# Nanobody substitutions against a DUF3303 domain-containing protein

Target, a DUF3303 domain-containing protein: MKIMSTYSLRAGCVPEAANRFISGKGTPPAGITLLGRWHKSDSSGGYALYETDDPAKLFEFAASWSDVLELHSHLVVEDDVAGPALAKIYGGK

Starting nanobody, numbered sequentially along its chain: EVQLVESGGGLVQAGGSLRLSCVASGIDIEYRTFAWYRQPPGNERDWVATIMPRAIFYADSVKGRFTVSRDNAKNTLYLQMNSLEPEDTATYYCWDPQDNIWGQGTLVTVSS

Backbone model:
């Protein structure tokens, strides 16, 4: 499964969140693959794309950051999934 | 099993240089994040540097003097330490945050 996480820094938490990130603690544990991470240009938060079959591990990792981040997660699919599905449903119509 | 083994520590005079190695086994270091930490005698571990697939960050106390790199063919991380100061005296560790594995450390002593 692929999950897009959107997150925002909580008020007063910028130094703590920044130091966790730069020291390597933004790395997800084994069982979760970080496919990409993007920081908003206003430094208010970012986006991270994960791949995992273990939602419990992802929840635990996200919860470990929720003291400094507000997080929202969305199941997503990419073109190699969406394209064939849409072609099956709508192709030649 | 993931293992990290540091080496290259020793005694060096202030102003000198050392290169530390961290040899990984059980994983491929390519496209992974690792960090270097150090523990001065009688103190907590301090963050030194982080190497990500496309980024490297340094603590202010070592920036410009220390360089992190990787050799994917040897599955080895390096910490090049230049212009060493007595305050750099510590046991140096490499860390794999993904598997939460630490090496056993290598001691660096910088004499004045």
């Amino acid at each position: 499964m692929k999950i897009m996480s959107t997150y925002s820094l909580r008020a007063g938490c910028v130094p703590e969140a920044a130091n966790r990130f730069i020291s390597g603690k933004g790395t997800p544990p084994a069982g979760i693959t970080l496919l990409g991470r993007w920081h908003k240009s206003d430094s208010s938060g970012g986006y991270a794309l994960y791949e995992t079959d273990d939602p419990a591990k992802l929840f635990e990792f996200a919860a470990s950051w929720s003291d400094v981040l507000e997080l929202h997660s969305h199941l997503v699919v990419e073109d190699d999934v969406a394209g064939p599905a849409l072609a099956k449903i709508y192709g030649g119509k | 099993e993931v293992q990290l083994v540091e080496s290259g520590g020793g005694l060096v005079q202030a102003g000198g240089s050392l290169r530390l190695s961290c040899v990984a086994s059980g994983i491929d270091i390519e496209y992974r994040t690792f960090a270097w930490y150090r523990q001065p005698p009688g103190n907590e571990r301090d963050w030194v540097a982080t190497i990500m697939p496309r980024a490297i960050f340094y603590a202010d106390s070592v920036k410009g003097r220390f360089t992190v790199s990787r050799d994917n063919a040897k599955n080895t991380l390096y910490l090049q330490m230049n212009s060493l100061e007595p305050e750099d005296t510590a046991t140096y560790y490499c860390w794999d945050p993904q598997d939460n594995i630490w090496g056993q450390g290598t001691l660096v002593t910088v004499s004045s």

All structures and outcomes here came from computational prediction, and none was measured.

## Trial 1: T50V and F57I

The predicted binding call for T50V with F57I was a large loss. In the binder's CDR2, Thr50 had hydrogen-bonded to the backbone of target Ile22, while Phe57 lay against target Phe21 and Ile22. Valine has threonine's shape without its hydroxyl, and isoleucine offers less surface than an aromatic ring. Either could have mattered, but the variant could not be placed reliably. The start remained the working design.

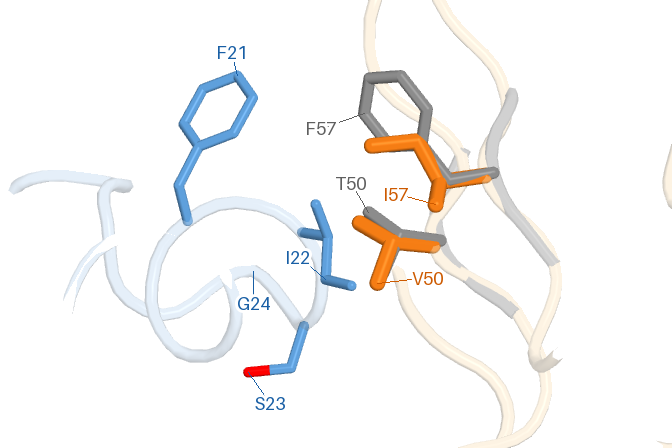
T50V and F57I, laid onto the earlier pose near target Phe21 to Gly24, with old side chains gray, new ones orange and target residues blue. Only one of the repeated predictions is pictured each time, with dashes for its possible hydrogen bonds; the discussion ignores those that don't recur across predictions.

## Trial 2: M52L and W95Y

Here M52L and W95Y sharply lowered predicted binding. The binder's Met52, in CDR2, had rested on target Phe21, and its Trp95, in CDR3, on target Lys25. Both substitutions look conservative, yet leucine is branched and shorter than methionine, and tyrosine has a smaller ring system. Poorer packing was a plausible cause, though no dependable pose emerged. Neither was kept.

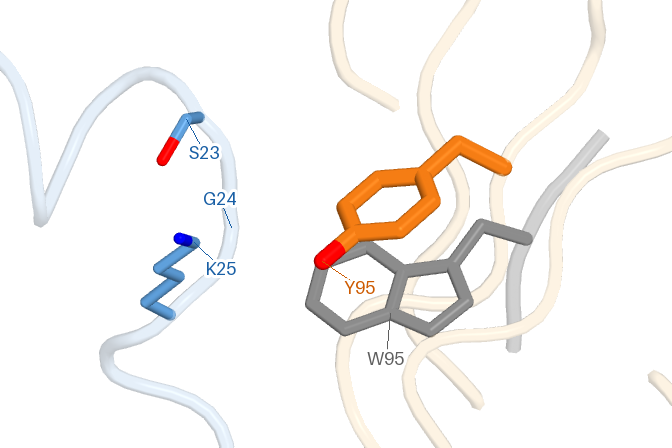
W95Y beside target Ser23, Gly24 and Lys25.

## Trial 3: T50D and Q98T

In the T50D and Q98T mutant, modelled binding was greatly diminished. Binder Gln98, in CDR3, had touched target Ala30 and shared a backbone-to-backbone hydrogen bond with it, which threonine could in principle retain. Aspartate at 50, however, replaced a hydroxyl with a charged group that normally cannot donate a hydrogen bond. That may have suited the target's Ile22 backbone poorly, but the new contacts were uncertain. The pair was dropped.

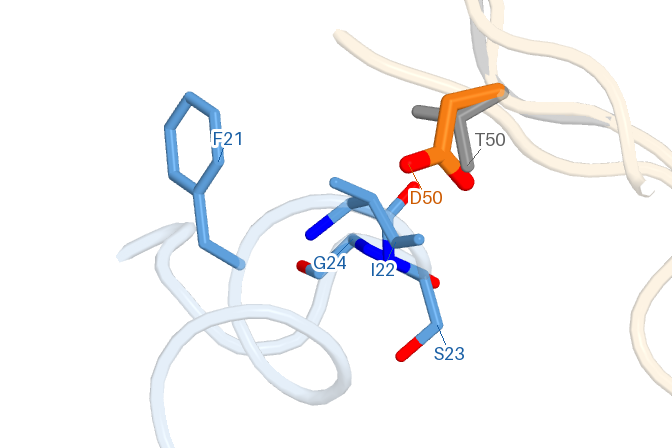
T50D, laid onto the earlier pose near target Phe21 to Gly24.

## Trial 4: D28T, T33D and Q98A

Given D28T, T33D and Q98A, the variant was expected to fall far short of the working design in binding. In the binder's CDR1, Asp28 had no steady target contact and Thr33 only grazed target Thr27. Alanine at 98 shortened the side chain beside target Ala30 while keeping its backbone groups. The complex was too uncertain for contacts to explain the loss, and the working design stood.

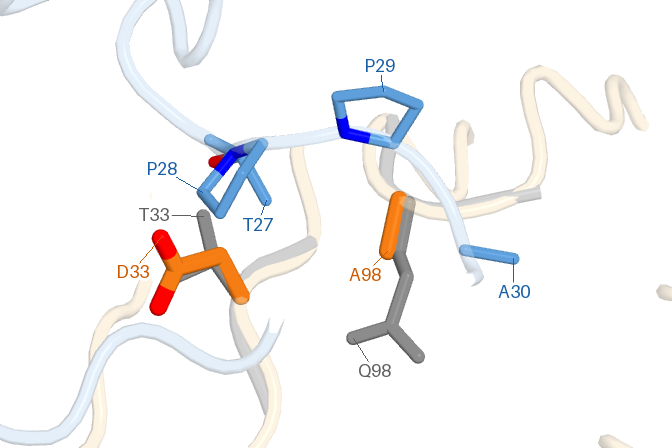
Q98A and T33D, laid onto the earlier pose near target Thr27 to Ala30.

## Trial 5: T33N and P97A

The binder was altered by T33N and P97A, and its predicted grip loosened greatly. Both positions faced target Thr27, which Thr33 brushed and CDR3's Pro97 packed against. Proline restrains the backbone as well as supplying a nonpolar ring, so alanine may have cost both packing and loop shape. Without a credible pose, asparagine's share was unknown. Both were discarded.

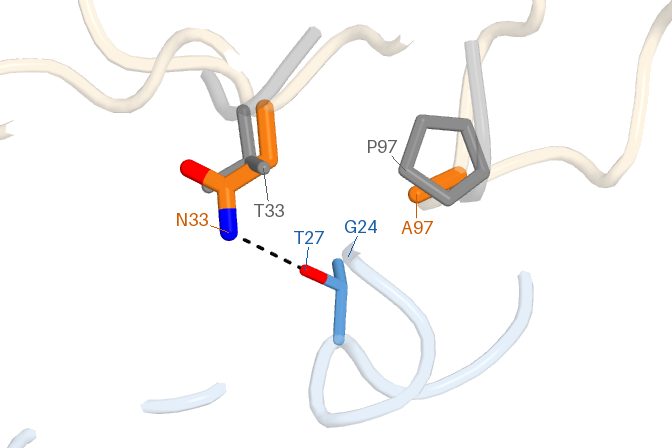
P97A and T33N near target Gly24 and Thr27.

## Trial 6: M52K and Q98A

For M52K with Q98A, the computed binding call was a heavy loss. Lysine put a positive charge where binder Met52 had met the ring of target Phe21, and alanine again trimmed the side chain next to target Ala30. Disturbing the nonpolar contact at 52 seemed a reasonable explanation, but the variant found no settled position and was set aside.

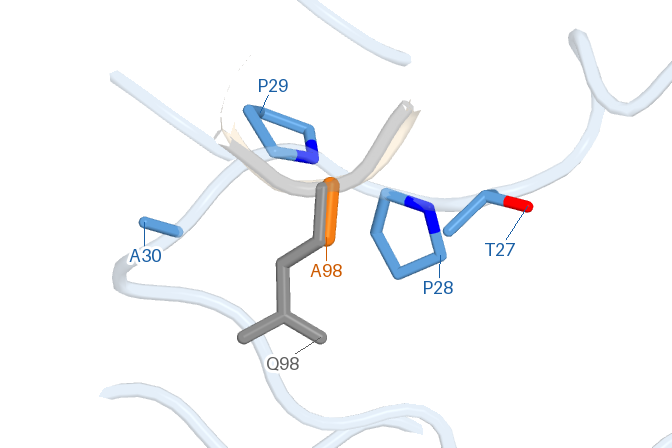
Q98A, laid onto the earlier pose near target Thr27 to Ala30.

## Trial 7: P97S and Q98F

Here P97S and Q98F reduced predicted binding steeply. These neighbouring CDR3 residues had met target Thr27 and Ala30, respectively. Serine removed proline's ring and phenylalanine added bulk, either of which might have shifted the loop out of register with the target backbone. No trustworthy pose was available to check this, and neither was retained.

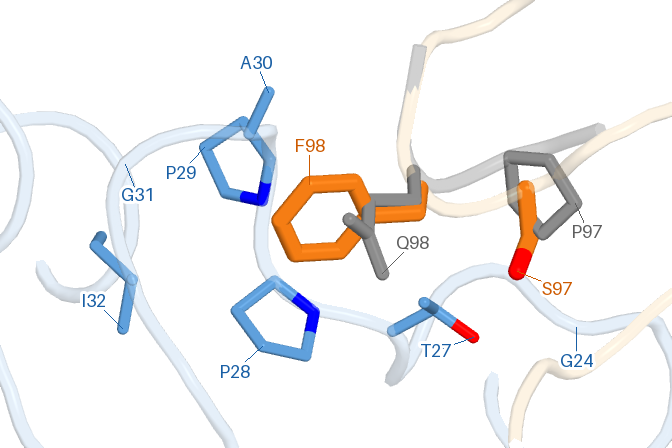
Q98F and P97S, laid onto the earlier pose near target Gly24 and Thr27 to Ile32.

## Trial 8: T33S and M52E

The mutant carrying T33S and M52E showed much weaker modelled binding. Serine removed just a methyl group from the binder's marginal contact with target Thr27. Glutamate was the more drastic substitution, bringing a carboxylate to the site that had packed on target Phe21. I would suspect that mismatch first, although the binder's placement was unresolved. The working design was unchanged.

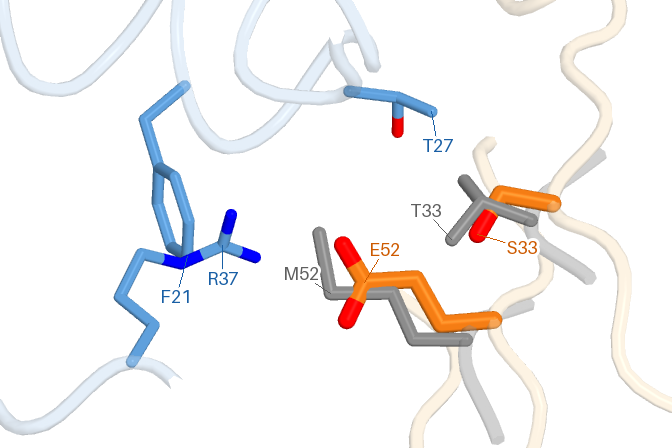
M52E and T33S near target Phe21, Thr27 and Arg37.

## Trial 9: M52L and P97T

With M52L and P97T, the variant was expected to bind far less well than the working design. Leucine reshaped the binder's contact with target Phe21, and threonine replaced the rigid ring against target Thr27. No convincing complex formed in the prediction. Leucine at 52 had now appeared in different losing pairs, which was suggestive but did not isolate it. Both were rejected.

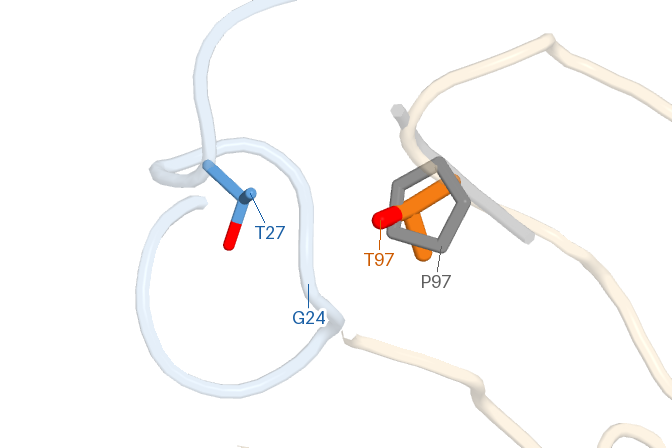
P97T near target Gly24 and Thr27.

## Trial 10: D28T, T33D and N100D

Altering the binder by D28T, T33D and N100D tightened its predicted grip. Where Thr33 had only skimmed target Thr27, Asp33 packed against it and formed a hydrogen bond, a natural role for a short carboxylate beside a threonine. Binder Trp95 also gained contact with target Gly24. Position 28 and CDR3 position 100 had no steady target contact before or after.

The new bond was an attractive explanation, but D28T and T33D had also been in trial 4, with Q98A in place of N100D. Their effect evidently depended on the accompanying substitution. All three entered the working design.

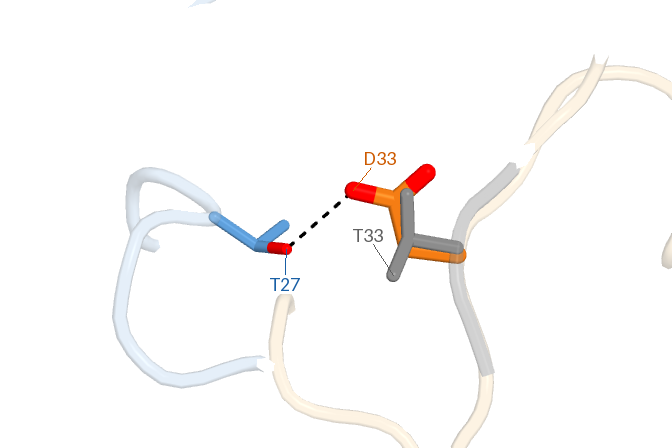
T33D beside target Thr27.

## Trial 11: D33E, W95T and P97E

The binding call for D33E, W95T and P97E was a large predicted loss. Glutamate lengthened the binder side chain bonded to target Thr27, threonine removed the broad ring over target Gly24 and Lys25, and another glutamate replaced Pro97. Much of the packing on this target loop was probably lost, though the pose was indeterminate. None was carried forward.

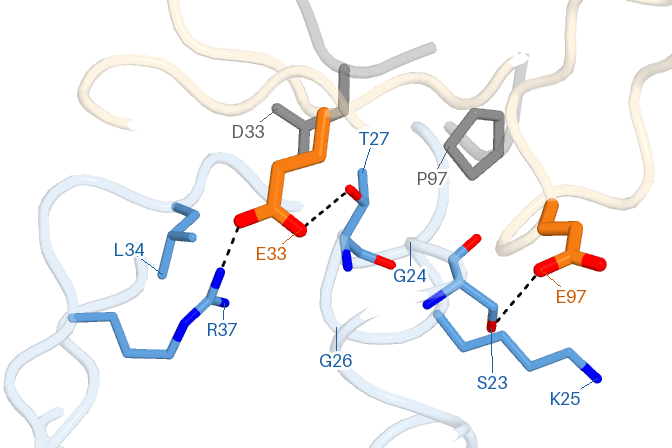
D33E and P97E near target Ser23 to Thr27, Leu34 and Arg37.

## Trial 12: D33Y and Q98I

Here D33Y and Q98I cut predicted binding severely. Tyrosine put a large ring where the binder's compact Asp33 had bonded to target Thr27. Isoleucine branches close to the backbone and might have hindered position 98's hydrogen bond with target Ala30. These remained guesses in the absence of a reliable structure, and the working design stayed.

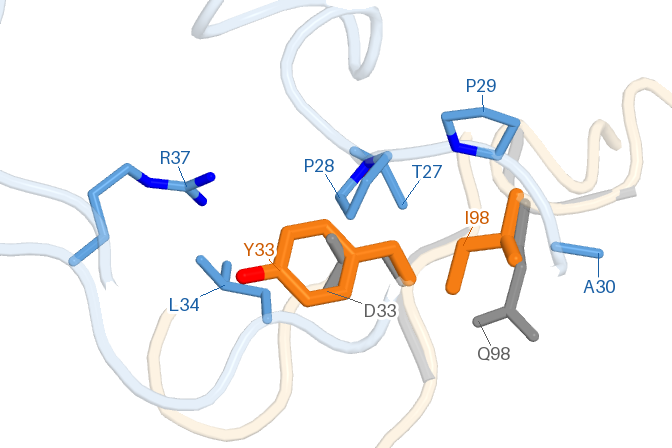
Q98I and D33Y, laid onto the earlier pose near target Thr27 to Ala30, Leu34 and Arg37.

## Trial 13: Y31D and D99N

In the Y31D and D99N mutant, computed binding was enhanced. Binder position 31, in CDR1, made no steady target contact as either tyrosine or aspartate. In CDR3, Asn99 only brushed target Ala30, as Asp99 had. The contacts did not explain the gain, although moving a negative charge between loops might have acted indirectly. Both joined the working design.

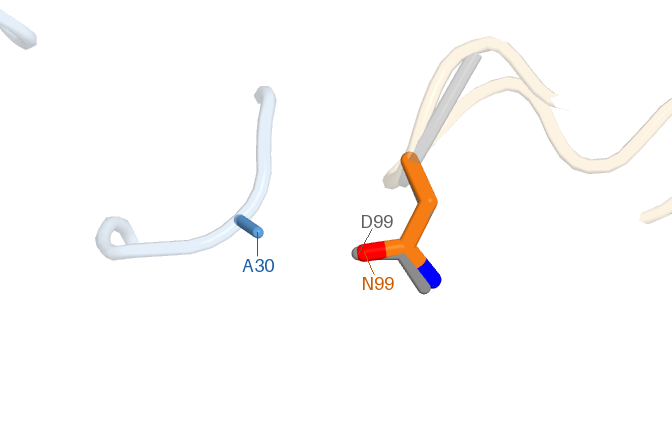
D99N beside target Ala30.

## Trial 14: D33N and P97R

Given D33N and P97R, binding was expected to fall well below that of the working design. Asparagine kept Asp33's size but lost its charge, while arginine replaced the binder's compact proline with a long, flexible cation. Both original residues had contacted target Thr27, so that site may have been disrupted from both sides. The binding mode was uncertain, and the pair was left behind.

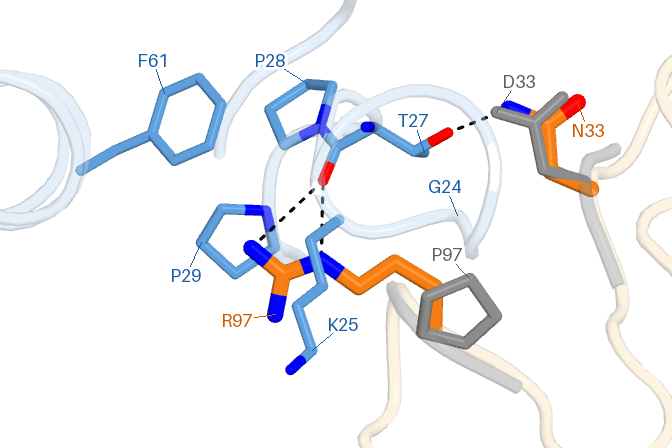
P97R and D33N near target Gly24, Lys25, Thr27 to Pro29 and Phe61.

## Trial 15: D33M and Q98V

D33M and Q98V were introduced, and the binder's modelled hold slackened greatly. Methionine could not reproduce the carboxylate's hydrogen bond to target Thr27. Binder Gln98 by now lay against target Pro29 as well as Ala30, and valine was shorter and branched. Lacking a well-defined pose, I could not separate these effects. Neither was adopted.

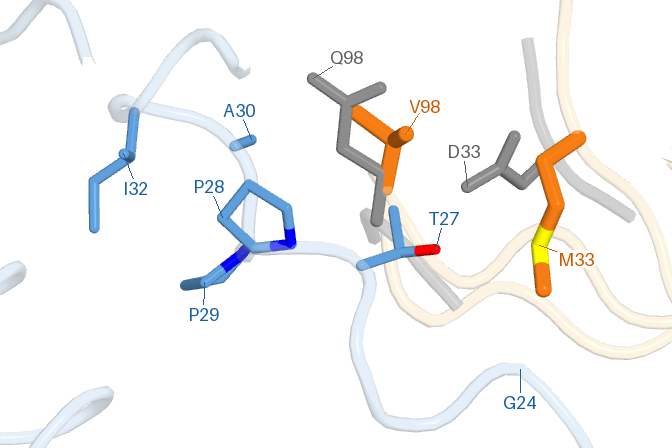
Q98V and D33M near target Gly24, Thr27 to Ala30 and Ile32.

## Trial 16: I29V and Q98A

The predicted binding call for I29V with Q98A was a gain. Binder position 29, in CDR1, had no steady target contact before or after. Ala98 gave up glutamine's packing on target Pro29 and Ala30 but kept the backbone hydrogen bond to Ala30, suggesting that the long side chain was dispensable here. The contacts did not reveal why the pair helped, and Q98A had accompanied losses in trials 4 and 6, so context probably mattered. Both were carried into the working design.

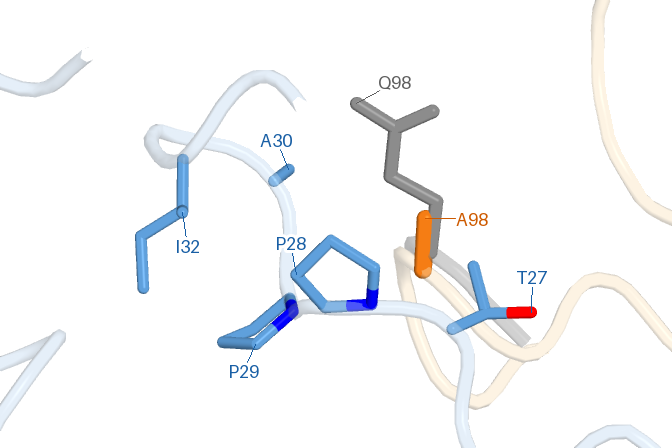
Q98A near target Thr27 to Ala30 and Ile32.

## Trial 17: T50V and N99I

Here T50V and N99I strongly lowered predicted binding. Valine removed the binder's hydroxyl beside the backbone of target Ile22, and isoleucine replaced a polar residue that had scarcely reached target Ala30. The variant could not be positioned with confidence, but a lost hydrogen bond at 50 would fit trials 1 and 3 too. Neither was kept.

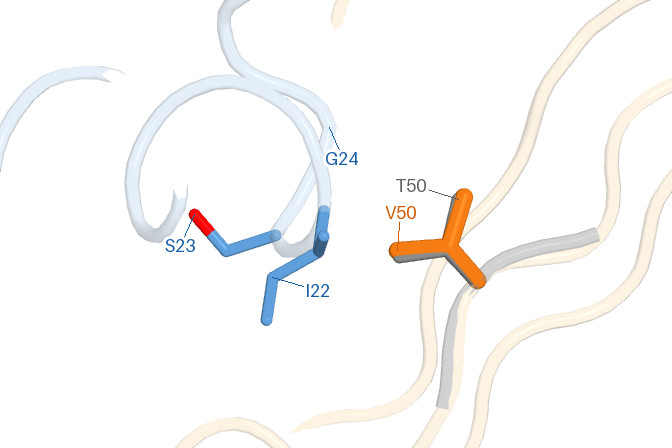
T50V, laid onto the earlier pose near target Ile22, Ser23 and Gly24.

## Trial 18: W95Q and N99Y

For the W95Q and N99Y mutant, modelled binding was far weaker. Glutamine lacked the flat surface that binder Trp95 had laid over target Gly24 and Lys25, and tyrosine added bulk near target Ala30. Loss of the tryptophan ring would agree with trials 2 and 11, though no firm pose supported that inference. The working design was retained.

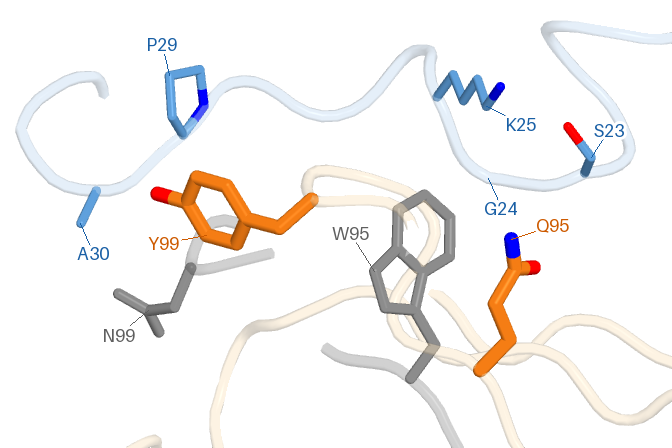
W95Q and N99Y near target Ser23 to Lys25, Pro29 and Ala30.

## The final design

The best design was that of trial 16, carrying D28T, I29V, Y31D, T33D, Q98A, D99N and N100D. It was predicted to bind far better than the start, with moderate confidence in the interface.

Final sequence: EVQLVESGGGLVQAGGSLRLSCVASGITVEDRDFAWYRQPPGNERDWVATIMPRAIFYADSVKGRFTVSRDNAKNTLYLQMNSLEPEDTATYYCWDPANDIWGQGTLVTVSS

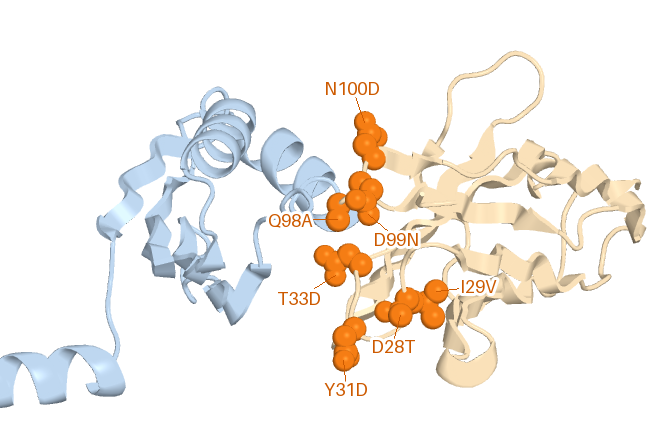
The whole final complex, with the target pale blue, the binder pale orange and side chains that differ from the start as orange spheres.

## What this target wants from a binder

The predictions favored nonpolar packing and hydrogen bonds along target Phe21 to Ala30. At the helical end, binder Met52 and Phe57 covered Phe21, Phe57 and Trp47 met Ile22, and Trp47 also touched Ser23. Binder Thr50 and Tyr37 hydrogen-bonded to the backbones of Ile22 and Ser23, respectively. The framework residues Tyr37 and Trp47 were never varied.

Along the target's loop, the favored binder had a broad ring, Trp95, over Gly24 and Lys25, with rigid Pro97 and a short carboxylate, Asp33, at Thr27. Position 98 supplied a backbone bond to Ala30, for which alanine sufficed in the final setting.

The predictions argued against replacing binder Thr50, Met52, Phe57, Trp95, Pro97 or the acquired Asp33, even conservatively, and against bulky or branched replacements at 98 and 99. Since substitutions were always tried together, these preferences are inferences from combinations. Every predicted gain left the CDR2 contacts, Trp95 and Pro97 intact and included a change at a position without steady target contact.